Biochemist: The target's only tryptophan lies in the site our 94-residue minibinder covers. The target is a DUF2442 domain-containing protein from Dyadobacter: MLFQADDFEVEFEGMKVAIKVMNLAGRTVFQLTFPDGRKPLIISRSKVFDGHKVWMSIPEGRQSEAIPIGAKIVEHFQNTKSQ

The starting binder is: LRVIEYGGIVSMRVTEEEFVEEIVRRLREMLGLDEKYLRKVAEELLEEALKNPGVQAVRVEGENGEAITVFATYDKEDDVFSLVLIPDEDEDFN

Folding the sequences together gives this model.
């Protein structure tokens, strides 16, 4: 089903980060847009071989943003799923 | 060349000269596919990453159903590519 109203915001470090849900090559990813002018970031949740799930930053090197913002994304979907 | 590996995920920064060979080497190791095919896939991804801003992606599937998604980003200022190779994930946020 084509559904286009899935953008939202999360709070991170005192700012509202805009989240756009995207599909790249068949994988769901999230584009983060920051009001402070830092470059947009794509993050993807991946399952590592020991069964744990991690958030990966794309491009590499922004894990300190990917992990906490990813947690808020999960929280967002859990809240909307409960309706 | 610096490579970070964690739990099946491979993350690296490569020059244009390293791009195709590193992808071919990694995907051959991970998926066991034909080198000539993987070279064509990597060359096309490089062309797209050079032509287009933002993240380029391709999904490569092995013969046993495993798959790797390759994300490529070109940093024009540093003349370097970020490659992130992620095993297929069946994650649903519904």
């Amino acid at each position: 089903m084509l559904f286009q109203a899935d953008d939202f915001e999360v709070e991170f470090e005192g700012m509202k980060v805009a989240i756009k849900v995207m599909n790249l090559a068949g994988r769901t990813v999230f584009q983060l847009t920051f009001p402070d002018g830092r470059k947009p970031l794509i993050i993807s949740r991946s399952k590592v071989f020991d069964g744990h799930k991690v958030w990966m930053s794309i491009p590499e090197g922004r894990q300190s943003e990917a992990i906490p913002i990813g947690a808020k994304i999960v929280e967002h979907f859990q809240n909307t799923k409960s309706q | 060349l610096r490579v970070i590996e964690y739990g099946g995920i491979v993350s690296m920064r490569v020059t244009e000269e390293e791009f195709v060979e590193e992808i071919v080497r990694r995907l051959r190791e991970m998926l066991g596919l034909d080198e000539k095919y993987l070279r064509k896939v990597a060359e096309e991804l490089l062309e797209e990453a050079l032509k287009n801003p933002g993240v380029q992606a391709v999904r490569v599937e092995g013969e046993n159903g495993e798959a790797i998604t390759v994300f490529a980003t070109y940093d024009k200022e540093d003349d370097v590519f970020s490659l992130v190779l992620i095993p297929d994930e069946d994650e649903d946020f519904n």

Structural biologist: All the structures and effects we discuss are model predictions, untested by experiment.

Biochemist: Each round alters the running best, initially that binder. Does E89N help or hurt?

Structural biologist: Neither, by prediction. This loop glutamate only grazes target R27, S46 and K47, and asparagine still grazes the latter two. The starting design stays.

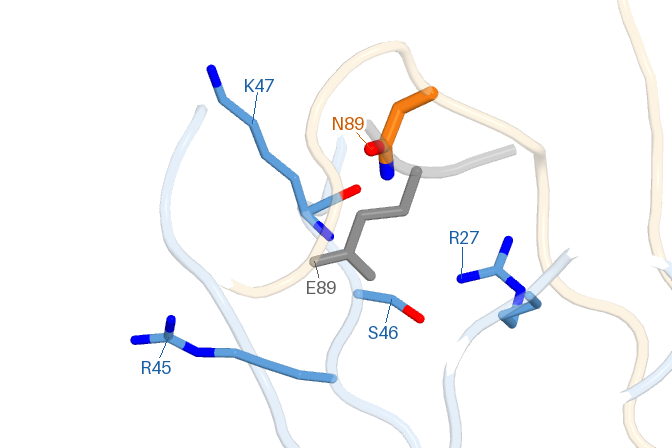
E89N near target R27, R45, S46 and K47, with the old side chain gray, the new orange and target residues blue. Dashes in these pictures mark polar contacts in a single prediction; the text follows the consensus of the predictions, so the two can differ.

Biochemist: How does binding shift, if at all, with V55K and I86E?

Structural biologist: Sharply downward in the model, so both are dropped. Binder V55 rests against target L24, I42 and I58, and binder I86 against target R27. Charges probably suit these packing positions poorly, but the variant cannot be placed reliably, and neither substitution can be blamed alone.

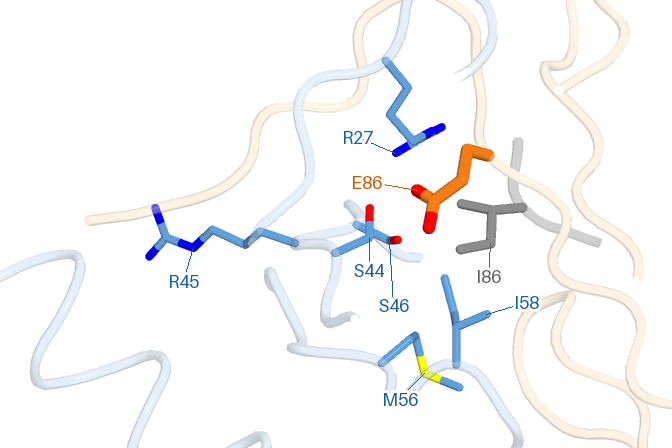
I86E, laid onto the earlier pose, with target R27, S44, S46, M56 and I58.

Biochemist: Does V58Y make it a weaker binder?

Structural biologist: No, predicted binding is about unchanged. Either side chain merely brushes target A25 from this strand, and valine stays.

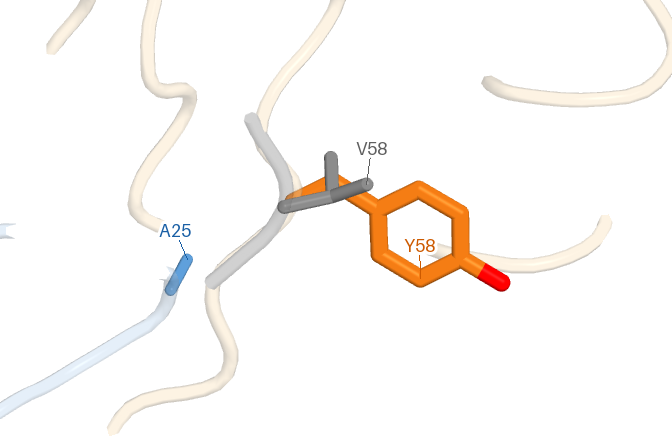
V58Y beside target A25.

Biochemist: What would you anticipate from F71Y?

Structural biologist: A predicted decline. This strand phenylalanine nestles among target L24, R27, V29 and I58. Tyrosine hydrogen-bonds to R27 but loses V29, suggesting that a hydroxyl fits this largely greasy patch poorly. Phenylalanine stays.

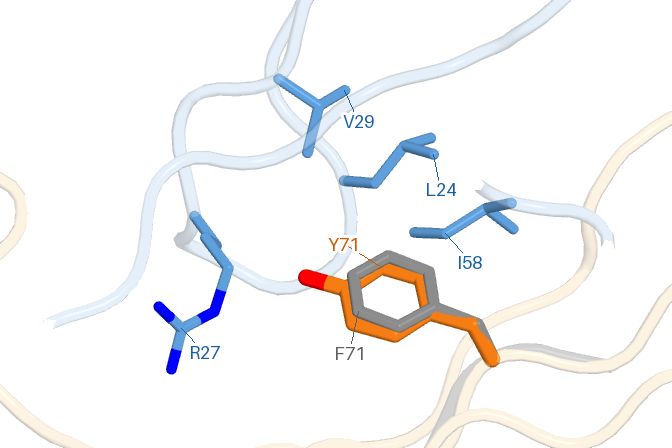
F71Y among target L24, R27, V29 and I58.

Biochemist: What is the expected outcome of E89Y?

Structural biologist: Probably unchanged binding. The ring only skims target K47, finding no firmer contact than glutamate, and is not kept.

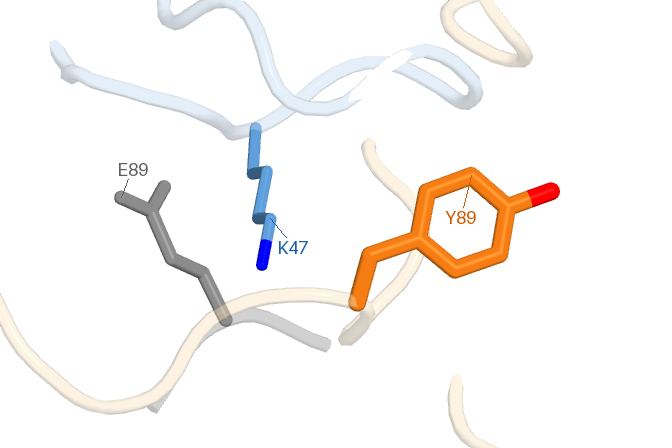
E89Y near target K47, with the old binder laid onto the new pose.

Biochemist: Do T69V, E89D and E91Q together help or hurt?

Structural biologist: They help, the model says, and become the running best. Binder V69, on a strand, and Q91, in the tail loop, now lean on target R27, while binder D88 gains a salt bridge to it. Position 91 gives up its bridge to target K53, binder P87 loses its backbone hydrogen bond to target R27, and binder D89 has no lasting contact. Gathering around that arginine may explain the gain, though no substitution is isolated.

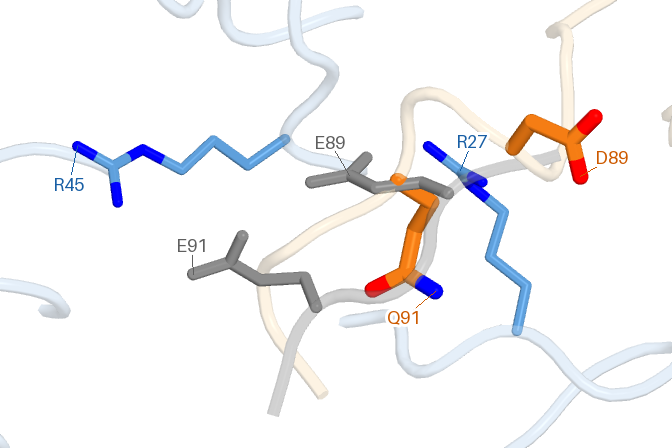
E91Q and E89D near target R27 and R45, with the old binder laid onto the new pose.

Biochemist: Which way, if any, does binding shift with D88A and F93M?

Structural biologist: Downward, by prediction, so neither is kept. Alanine forfeits the bridge to target R27. Binder F93, in the tail, touches target F30, R45, W55, V74 and F77, whereas methionine retains only F30 and F77. Either loss could matter, despite new hydrogen bonds from binder P87 and D90.

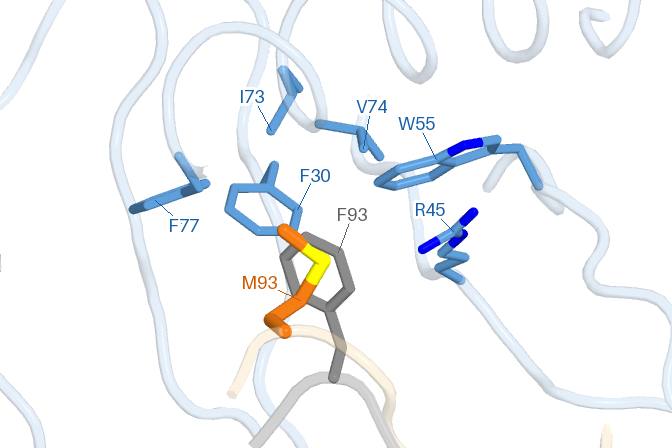
F93M with target F30, R45, W55, V74 and F77.

Biochemist: Do V58L and F93W weaken binding?

Structural biologist: No, computed binding holds level, and the running best stands. Leucine still just brushes target A25. Tryptophan keeps target F30, R45 and W55 and trades V74 and F77 for T28, so another aromatic seems acceptable.

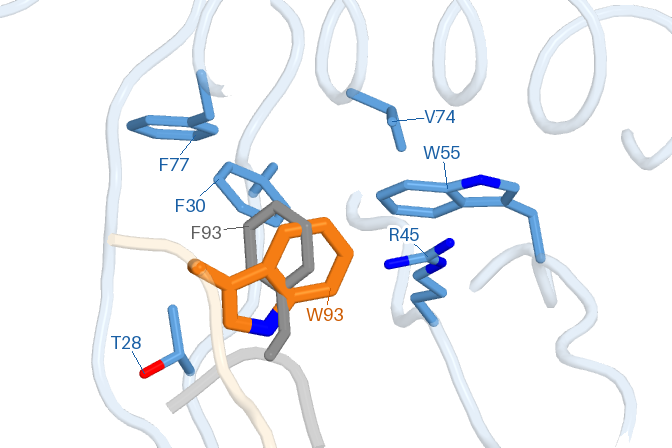
F93W with target T28, F30, R45 and W55, the old binder laid onto the new pose.

Biochemist: What would you anticipate from Y6F, R13L and R59Q?

Structural biologist: A modelled decline, so these strand substitutions are dropped. Binder F6 gains packing against target V48, V54 and M56, leucine loses the arginine's salt bridge to target E60, and position 59 still hardly reaches target A25. The lost bridge is a suspect, but the effects cannot be separated.

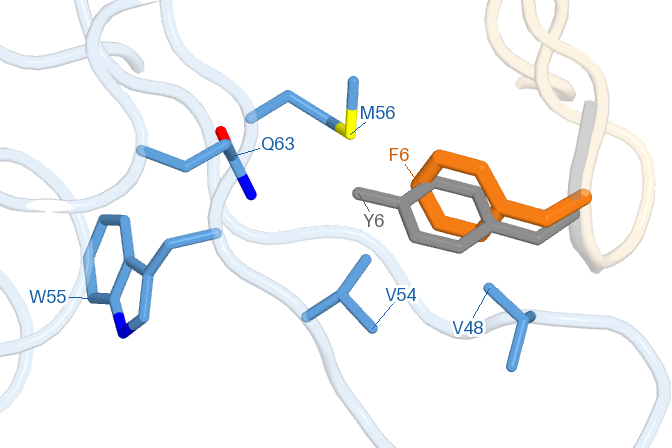
Y6F near target V48, V54 and M56.

Biochemist: What is expected of R2Q?

Structural biologist: Probably unchanged binding, and it is not adopted. Binder positions 2 and 13 both lose salt bridges to target E60, which makes bridge loss alone a doubtful explanation for the previous round.

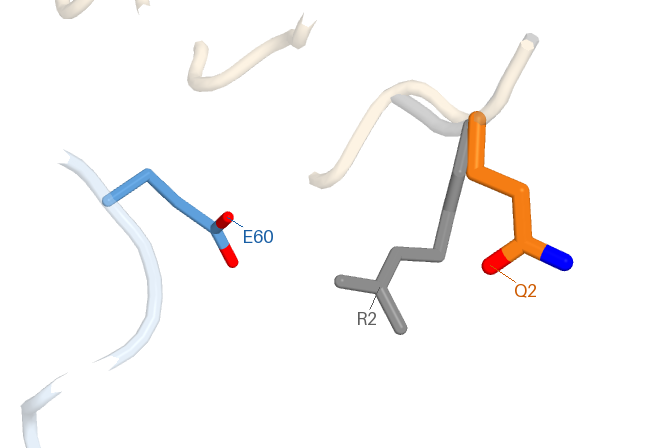
R2Q beside target E60.

Biochemist: Do S11A and I23L help or hurt?

Structural biologist: They are predicted to help, and both carry forward. Strand position 11 lies against target E60 before and after, while helix position 23 has no stable contact either way. Elsewhere, binder S82 gains a hydrogen bond to target E60, and binder D89 settles against target K47. The benefit may be indirect, since the substituted residues' contacts don't explain it.

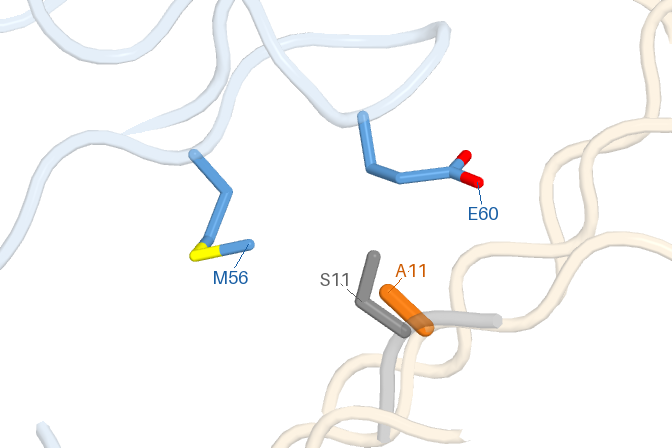
S11A near target M56 and E60.

Biochemist: How does binding shift, if at all, with F71L and D89N?

Structural biologist: Far downward in the model, so both are discarded. Leucine keeps target I58 but loses L24, R27 and V29. Binder D89 by now forms a salt bridge with target R27, rests on target K47 and hydrogen-bonds to its backbone; asparagine does none of this. Losing the ring and the charge may both contribute.

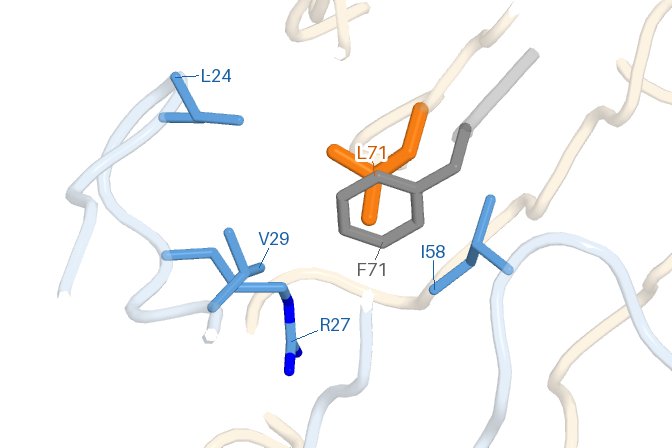
F71L among target L24, R27, V29 and I58.

Biochemist: Does F71L paired with I86A make a weaker binder?

Structural biologist: Yes, predicted weaker, and neither is kept. Leucine now holds only target V29, while alanine, on the neighbouring strand, meets target M56 in place of isoleucine's glancing contacts. Both rounds with F71L decline, which points toward the missing ring without isolating it.

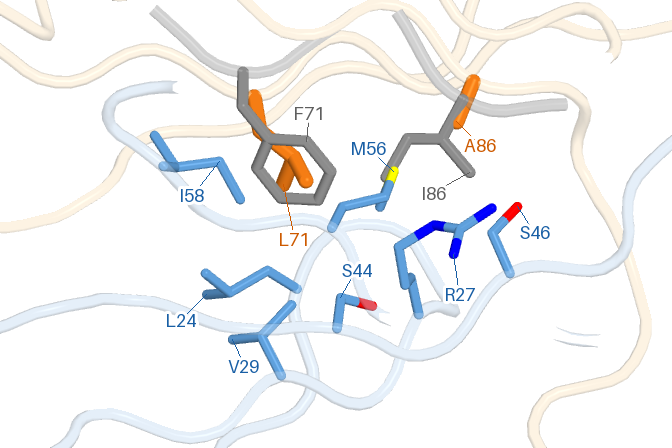
F71L and I86A with target L24, R27, V29, M56 and I58.

Biochemist: What would you anticipate from Q91D and F93T?

Structural biologist: A decline in computed binding, so the running best stands. Binder Q91 lies against target R27 and T28, hydrogen-bonding to the latter's backbone, and binder F93 covers target F30, R45 and W55. Neither shorter replacement keeps a steady contact, so the tail presumably loses its grip.

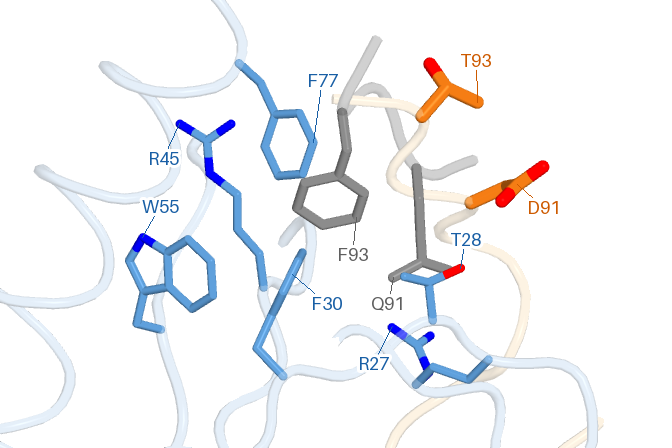
F93T and Q91D with target R27, T28, F30, R45 and W55.

Biochemist: What is the expected outcome of I4R?

Structural biologist: Probably improved binding, and it joins the running best. Isoleucine on this first strand has no lasting target contact, whereas the long, positive arginine forms a salt bridge with target E60. Binder Y6 also leaves target V48 and V54 to lie on M56 and hydrogen-bond to E60. The gain may reflect both the bridge and that rearrangement.

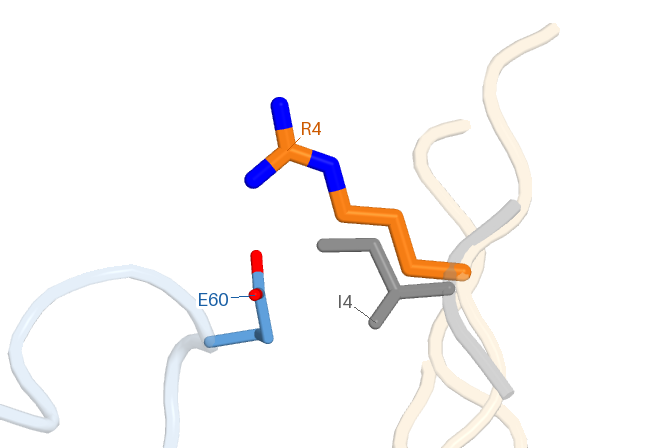
I4R beside target E60.

Biochemist: Does E47R help or hurt?

Structural biologist: Neither, in the model. This helix position doesn't engage the target with either charge, and glutamate stays.

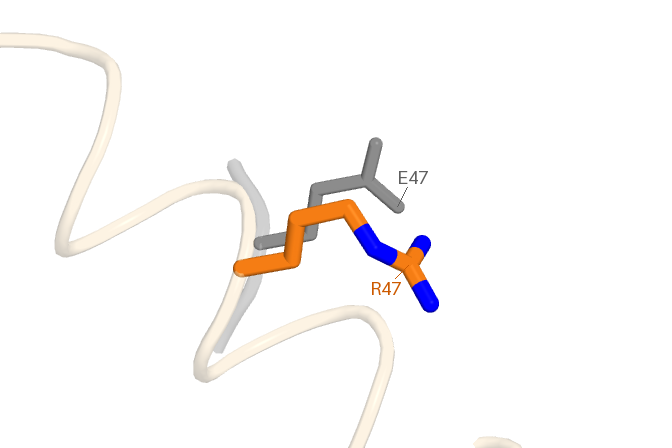
E47R, with no target residue near enough to draw.

Biochemist: Does binding shift with E5N, K40R and K51N?

Structural biologist: No appreciable shift is predicted, so none is kept. Strand position 5 and helix positions 40 and 51 make no sustained target contact before or after. Binder R2 regains its bridge to target E60, without evident benefit.

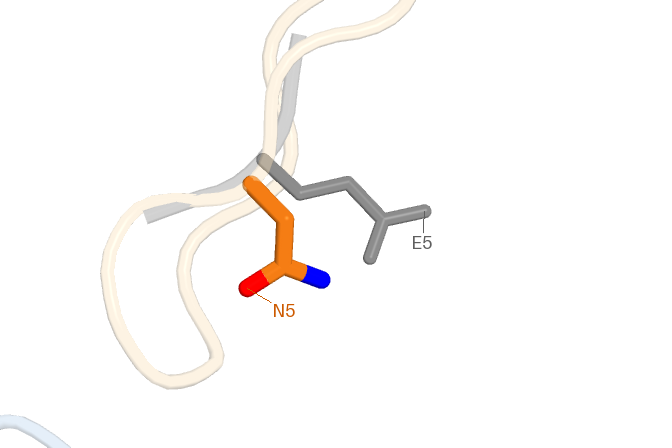
E5N, with no target residue near enough to draw.

Biochemist: Which design is best overall?

Structural biologist: The one carrying I4R, S11A, I23L, T69V, E89D and E91Q, predicted to be far better than the start, with a confidently modelled interface: LRVREYGGIVAMRVTEEEFVEELVRRLREMLGLDEKYLRKVAEELLEEALKNPGVQAVRVEGENGEAIVVFATYDKEDDVFSLVLIPDDDQDFN

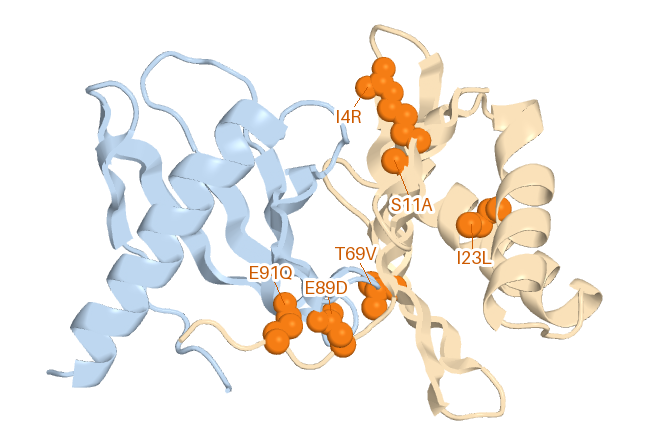
The final complex, target pale blue and binder pale orange, with side chains that differ from the start as orange spheres.

Biochemist: So what does this target want from a binder?

Structural biologist: The predictions favor a hydrophobic centre, with binder F71, V55, A57 and V84 covering the patch formed by target L24, V29, I42 and I58. Binder I9 on target M56 and the backbone hydrogen bond between binder G7 and target F49 appear in both starting and final designs, though neither position is varied.

In the binder's tail, they favor aspartates at 88 and 89 to pair with target R27, glutamine at 91, and an aromatic at 93 against target F30, R45 and W55. Near target E60, they favor arginine at binder position 4, although not every bridge to that glutamate pays.

They disfavor tyrosine at binder position 71. Judging from combined substitutions, they also disfavor leucine there, charges at 55 and 86 together, and methionine or threonine at 93.